# Designing a minibinder against a beta-lactamase hydrolase-like protein

Our target is the beta-lactamase hydrolase-like protein phosphatase-like domain-containing protein from unclassified Xanthomonadaceae.

Here is the target sequence: MNVSIPVFNPRQGVYSAGQPAAQDWQVFAASGITTVVNMRGPDELGGRDERAEVNAAGMKYLELPIVDGSAINADNAARLQQLLQDADGPVLLHCGSANRAGGLLALMAALNEGQAHAAALEFGRKAGMKSTEAAVQAALATHCNQAEQRC

And here is our starting binder: NFALNSRKIRRLLRKLRKAKNPRVRFFADRIIQYAGQRNPKVVAKSVRKLARVVSKDKKLRRRIIRYFRKYFIKNKISLRFLR

In silico complex, binder last:
Amino acid sequence: MNVSIPVFNPRQGVYSAGQPAAQDWQVFAASGITTVVNMRGPDELGGRDERAEVNAAGMKYLELPIVDGSAINADNAARLQQLLQDADGPVLLHCGSANRAGGLLALMAALNEGQAHAAALEFGRKAGMKSTEAAVQAALATHCNQAEQRC
Amino acid sequence: NFALNSRKIRRLLRKLRKAKNPRVRFFADRIIQYAGQRNPKVVAKSVRKLARVVSKDKKLRRRIIRYFRKYFIKNKISLRFLR
Repeated sequence: MNVSIPVFNPRQGVYSAGQPAAQDWQVFAASGITTVVNMRGPDELGGRDERAEVNAAGMKYLELPIVDGSAINADNAARLQQLLQDADGPVLLHCGSANRAGGLLALMAALNEGQAHAAALEFGRKAGMKSTEAAVQAALATHCNQAEQRC
Repeated sequence: NFALNSRKIRRLLRKLRKAKNPRVRFFADRIIQYAGQRNPKVVAKSVRKLARVVSKDKKLRRRIIRYFRKYFIKNKISLRFLR
């Protein structure tokens, strides 16, 4: 994919990336992406009307702000799963560097898709998870309180 | 019950995962994924969306409907999803 930023494709039809430039949207749309999920907060967009840019390229634009590690949690993982289940085609998740997108994908894979934690973390790493892995591990430990004894 | 036990279904989905249309590939993969997650309602929704995406190819659409009919019956999902 010829865009201005690295793009991860950890699963067919699911892409993650950092911040696309305005000219990247046409390339994403031409690649078959139908839906963009922006995971950045409004203060992170520098006044860009990203919704208008994405809609002009013919894609659906959704928001799921993950502004810090505390937002990598069971509620947002469930919301991410619902967004992916409702999609009408391939989805691009984007944040600043794919780190947050990768983290939330890992948590969703473990909690909502029932994947073993090691497989879920590897899925997140393939999606760009870096420093957010610590938040994912903490969320997994909290959610499965008995994981080290009974999980 | 929730698994894709039919060899015909699995073979069809393997072909559709290689289709030119990215939405066809997308829904073929989702059917496999959600059958593996034992979520037959989401499988049914994905099959319906796949049938809509290929609606101009009437032979393929009829094959999808025919192949998934038994899956829907076995999982007690309304056959209206296959219209």

Every structure and binding outcome we discuss comes from computation, not measurement.

## Round 1: Q33R

We begin with Q33R, in the binder's second helix, and predicted affinity is essentially unchanged. Gln33 rests against the target's Arg11 and hydrogen-bonds to its Glu113. Arginine stays against Arg11, but gives up that bond and brings two positive charges together. The starting sequence remains our working design.

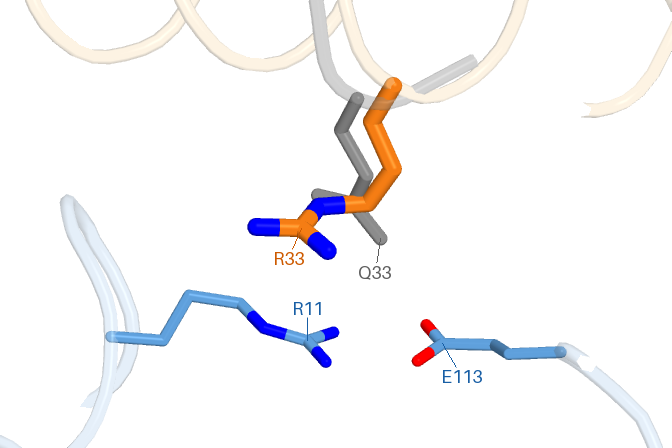
Q33R, with the old side chain in gray, the new one in orange, and target residues Arg11 and Glu113 in blue. Here and below, any dashes link polar atoms that lie close in one sampled model; the description keeps to bonds found in a majority of the models.

## Round 2: R30Q

R30Q, one helical turn away, is predicted to strengthen binding greatly. Arg30 hydrogen-bonds to the target backbone at Leu84 and Gln85 and leans on Gln85. Glutamine keeps only the Leu84 bond, while the binder's Lys49 gains one to the backbone of target Ala87. Perhaps a shorter, neutral side chain fits better against this target helix, although the contacts alone hardly explain so large a gain. We carry R30Q forward.

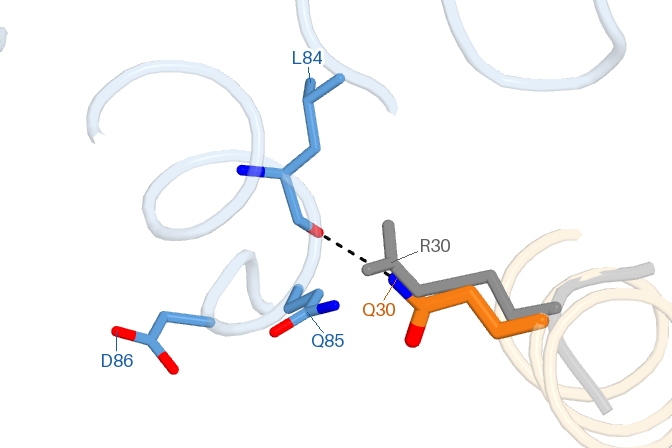
R30Q beside target residues Leu84, Gln85 and Asp86.

## Round 3: P22L

With P22L, we expect a much weaker binder. Pro22, in the second helix, sits snugly against the target's loop residue Gly32, whereas leucine only grazes Ser31 and Gly32. Glycine leaves the backbone exposed, and a compact partner may approach it more easily. Proline stays.

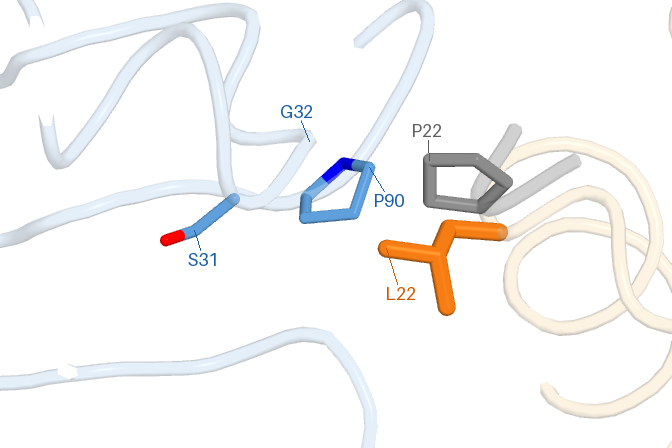
P22L near target residues Ser31, Gly32 and Pro90.

## Round 4: K49M

Moving to the third helix, K49M lowers predicted affinity. Lys49 forms a salt bridge with the target's Asp88 and hydrogen-bonds to its backbone at Asp86 and Ala87. Methionine has similar reach but can do neither, and merely brushes Asp88. The binder's Lys45 picks up backbone bonds nearby, apparently too little to compensate, so we keep lysine.

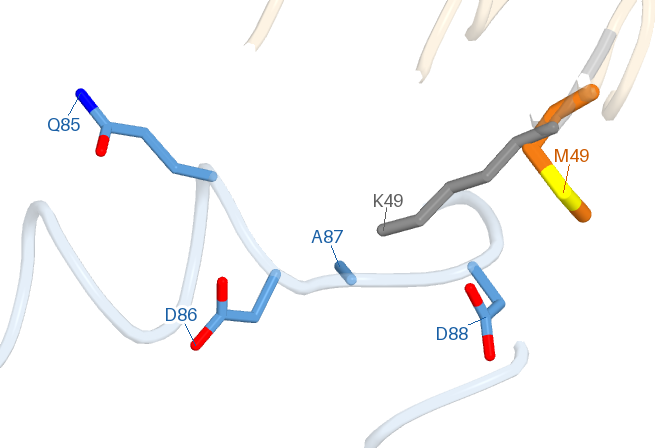
K49M with target residues Gln85 through Asp88.

## Round 5: K49N

K49N, at the same site, is predicted to weaken binding. Asparagine is polar, but short and neutral, and makes no lasting contact with the target. A new salt bridge from binder Lys45 to target Asp86 does not rescue it. Together, these two rounds suggest that position 49 needs both reach and positive charge. Lysine remains.

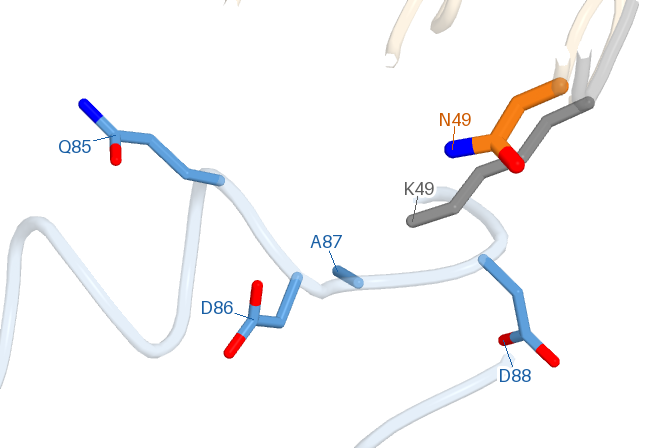
K49N with target residues Gln85 through Asp88.

## Round 6: F26L

Back in the second helix, F26L is predicted to destabilize the complex severely. Phe26 spans the target's loop residues Gly13, Ala87, Gly89 and Pro90, while leucine reaches only the last two. The salt bridge from binder Lys49 to target Asp88 also disappears. This patch seems to need a broad ring, and we retain phenylalanine.

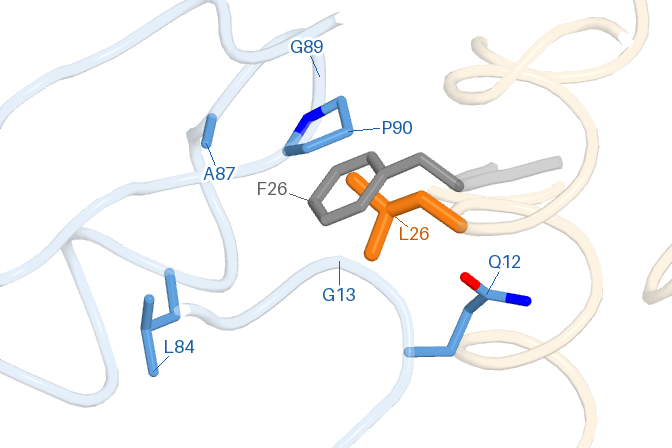
F26L among target residues including Gly13, Ala87, Gly89 and Pro90.

## Round 7: Q33R

Q33R returns, now alongside Gln30, and predicted affinity is higher. As before, arginine lies against the target's Arg11 and loses glutamine's bond to Glu113, so these contacts do not explain the gain. What differs from round 1 is the background: removing the binder's neighboring Arg30 may make a positive charge here easier to accommodate. Q33R joins the working design.

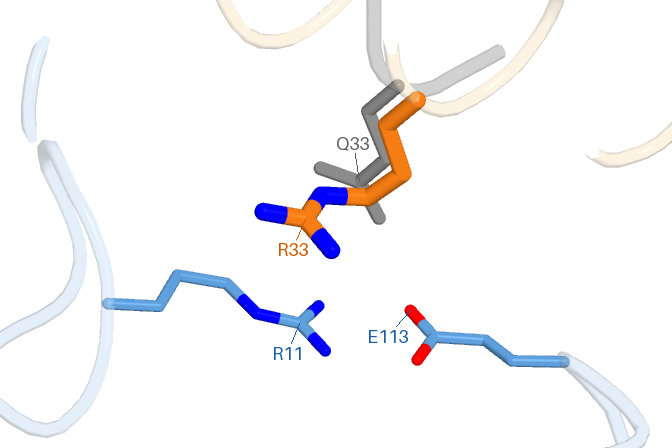
Q33R beside target residues Arg11 and Glu113.

## Round 8: L4F and F27K

Together, L4F and F27K are expected to make a weaker binder. Position 4, in a binder loop, has no sustained target contact with either side chain. In the second helix, Phe27 lies against the target's Asp88; lysine keeps that contact and adds bonds to the target backbone at Gln85 and Ala87. Meanwhile, the binder's Arg23 and Lys49 lose their bonds to the target backbone at Asp88 and Ala87, respectively. We keep neither substitution.

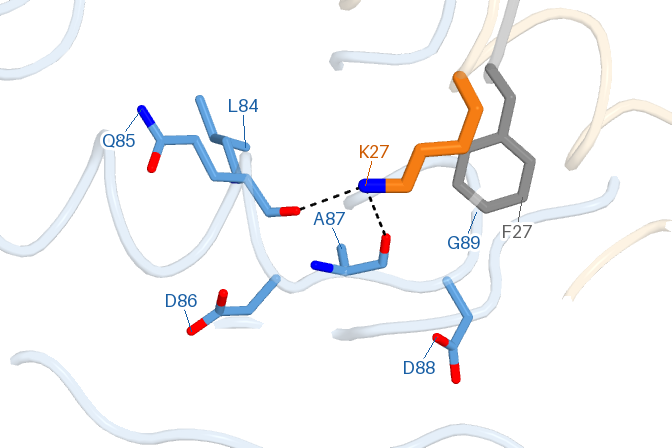
F27K with target residues Leu84 through Gly89.

## Round 9: F27K

F27K alone is predicted to weaken binding. The same bonds are gained and lost as in round 8, so the setback does not require L4F. Lysine may compete with its neighbors for the same stretch of target backbone. Notice that a new hydrogen bond can come at the cost of an existing one. We stay with Phe27.

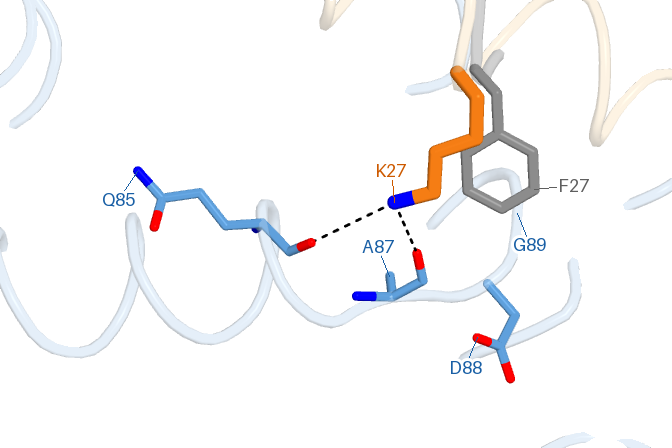
F27K near target residues Gln85, Ala87, Asp88 and Gly89.

## Round 10: R63K

R63K, in the fourth helix, leaves predicted affinity about level. Neither side chain engages the target steadily, and the charge is preserved, which probably explains why so little happens. The working design is unchanged.

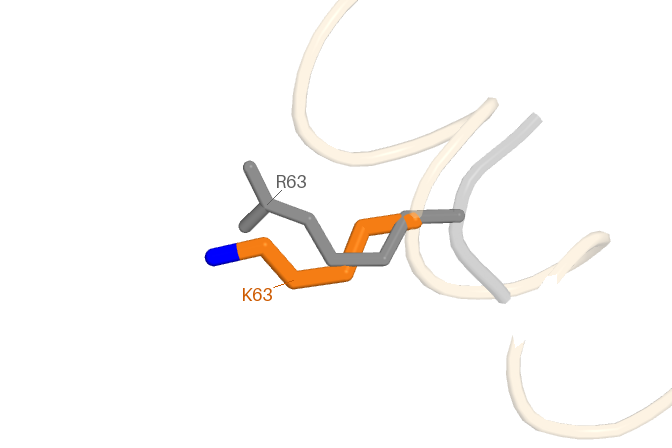
R63K, with no target residue close enough to be drawn.

## Round 11: R23S and R33P

Pairing R23S with R33P, both in the second helix, sharply lowers predicted affinity. Beforehand, Arg23 touches the target's Thr34 and bonds to its Asp88 backbone, while Arg33 meets target Arg11. Afterward, the binder cannot be placed reliably, so we have no new contacts to interpret. Proline may disrupt the helix and serine may be too short, but we cannot separate their effects. Both are dropped.

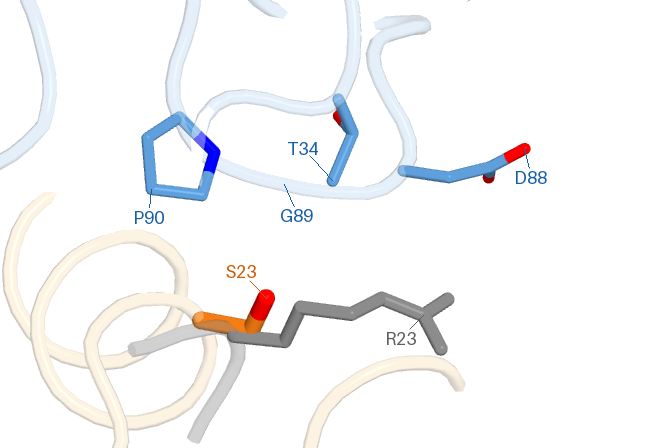
R23S with target residues Thr34, Asp88, Gly89 and Pro90.

## Round 12: P22I and K49Y

P22I with K49Y is predicted to destabilize the complex greatly. Isoleucine maintains contact with the target's Gly32 and adds Pro90. Tyrosine rests on target Asp88 but forfeits lysine's salt bridge and backbone bonds. That loss echoes rounds 4 and 5, though either substitution could contribute, and we take neither forward.

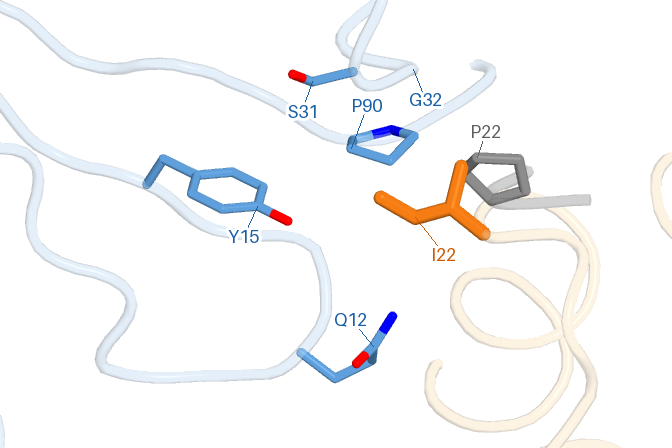
P22I among target residues including Ser31, Gly32 and Pro90.

## Round 13: R33E

Reversing a charge with R33E is expected to give a far weaker binder. Glutamate might seem a natural partner for the target's Arg11, yet it loses that contact and lies near the target's Glu113 instead. Repulsion between the two acids plausibly contributes. We keep arginine.

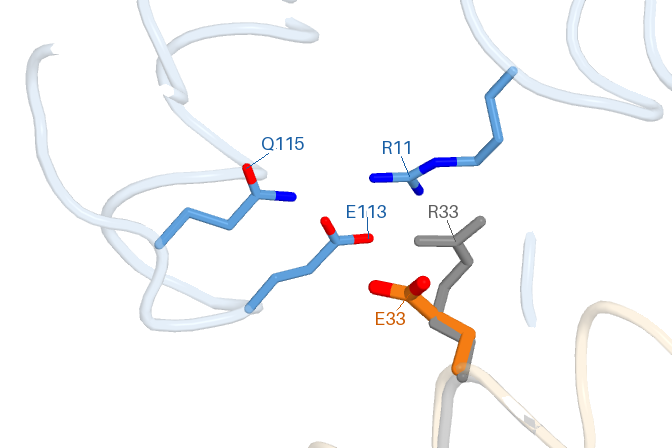
R33E near target residues Arg11, Glu113 and Gln115.

## Round 14: R33T

With R33T, predicted affinity is much lower. Threonine loses the contact with target Arg11 and finds no steady replacement. Since it is neutral, repulsion cannot be the whole story at this position. Reach probably matters too, and threonine's branched side chain is less suited to a helix. Arg33 stays.

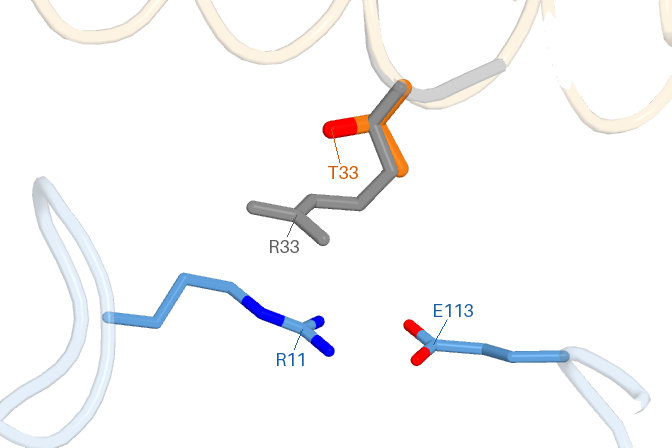
R33T beside target residues Arg11 and Glu113.

## Round 15: P22S and N39L

P22S and N39L together make little difference to predicted binding. Serine contacts the target's Gly32 and Pro90 and hydrogen-bonds to the Gly32 backbone, consistent with a small residue fitting here. Position 39, in a binder loop, only skims target Gln85 before and after. Opposing effects could be cancelling, and we adopt neither substitution.

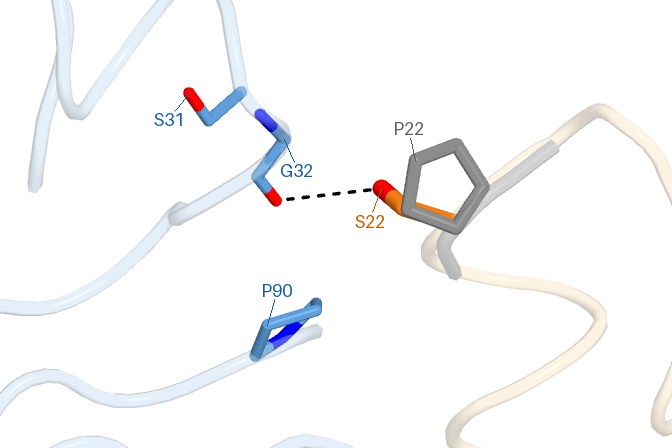
P22S near target residues Ser31, Gly32 and Pro90.

## Round 16: R23E

R23E is predicted to destabilize the complex. Arginine lies along the target's Thr34 and bonds to its Asp88 backbone; glutamate makes only glancing contact with those residues and Pro90. A carboxylate cannot donate that hydrogen bond and may be unwelcome beside an aspartate. We retain Arg23.

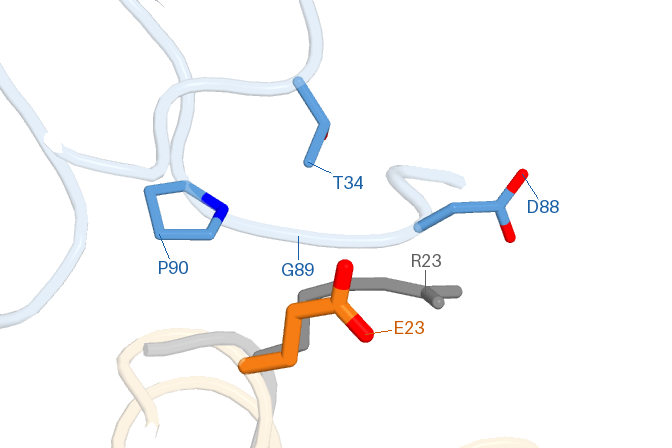
R23E with target residues Thr34, Asp88, Gly89 and Pro90.

## Round 17: A3G and F26W

With A3G and F26W, the design is expected to be a stronger binder. Position 3, in a binder loop, makes no lasting target contact either way. Tryptophan keeps all of phenylalanine's partners, extends to the target's Val14, Leu84 and Val91, and hydrogen-bonds to its Ala87 backbone. The binder's Asp29 and the backbone of its Arg17 also gain bonds to target Gln12, while Lys49 loses its Ala87 bond.

The larger ring is the likelier cause, especially given the result with leucine, but we have not tested it alone. Both substitutions enter the working design.

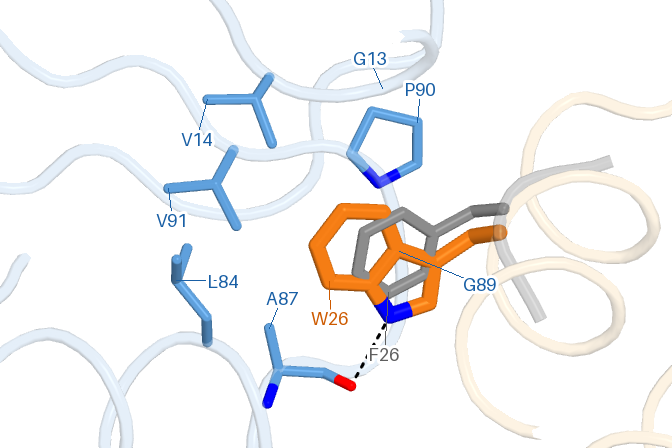
F26W among target residues Gly13, Val14, Leu84, Ala87, Gly89, Pro90 and Val91.

## Round 18: F27K

F27K, now next to Trp26, lowers predicted affinity. Lysine keeps phenylalanine's contact with target Asp88 and bonds to its backbone, but the binder's Arg23 loses its own bond there. Binder Gln37 also loses a bond to target Gln81. Once more, lysine seems to displace existing interactions, so Phe27 stays.

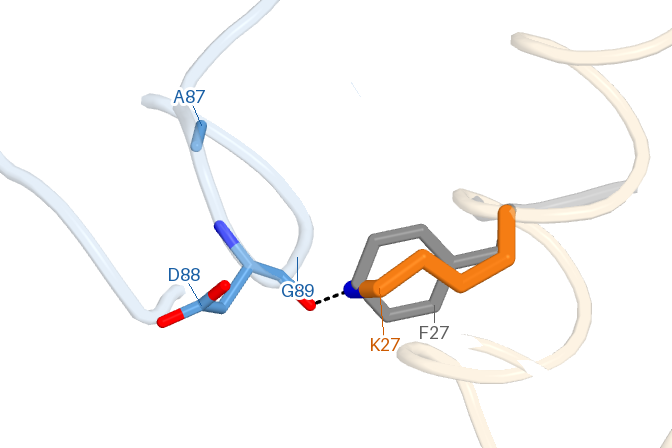
F27K beside target residues Ala87, Asp88 and Gly89.

## What this target wants from a binder

Our best design carries A3G, F26W, R30Q and Q33R, and is predicted to bind far more strongly than the starting one.

Here is its sequence: NFGLNSRKIRRLLRKLRKAKNPRVRWFADQIIRYAGQRNPKVVAKSVRKLARVVSKDKKLRRRIIRYFRKYFIKNKISLRFLR

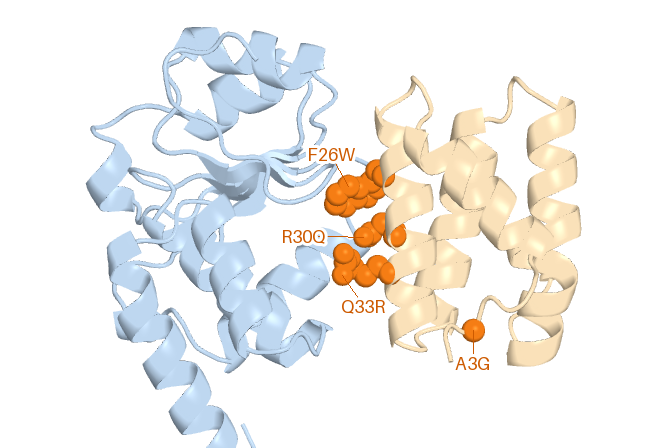
The final complex, with the target in pale blue, the binder in pale orange, and side chains that differ from the start as orange spheres.

The binder's second helix carries most of the modelled interface. The predictions favor a large aromatic residue at position 26, covering the target patch around Gly13, Ala87 and Pro90, and glutamine at 30, bonding to the target's Leu84 backbone. With that glutamine present, they favor arginine at 33, which in the final model forms a salt bridge with target Glu113 despite lying close to Arg11.

Around the target's Asp88, they favor long, positive side chains at binder positions 23 and 49, with phenylalanine at 27. A compact residue at 22 appears to suit the target's Gly32.

The predictions argue against leucine at 22 or 26, glutamate at 23 or 33, threonine at 33, and neutral replacements for Lys49. They also disfavor lysine at 27, where each apparent gain in hydrogen bonding comes with losses for its neighbors.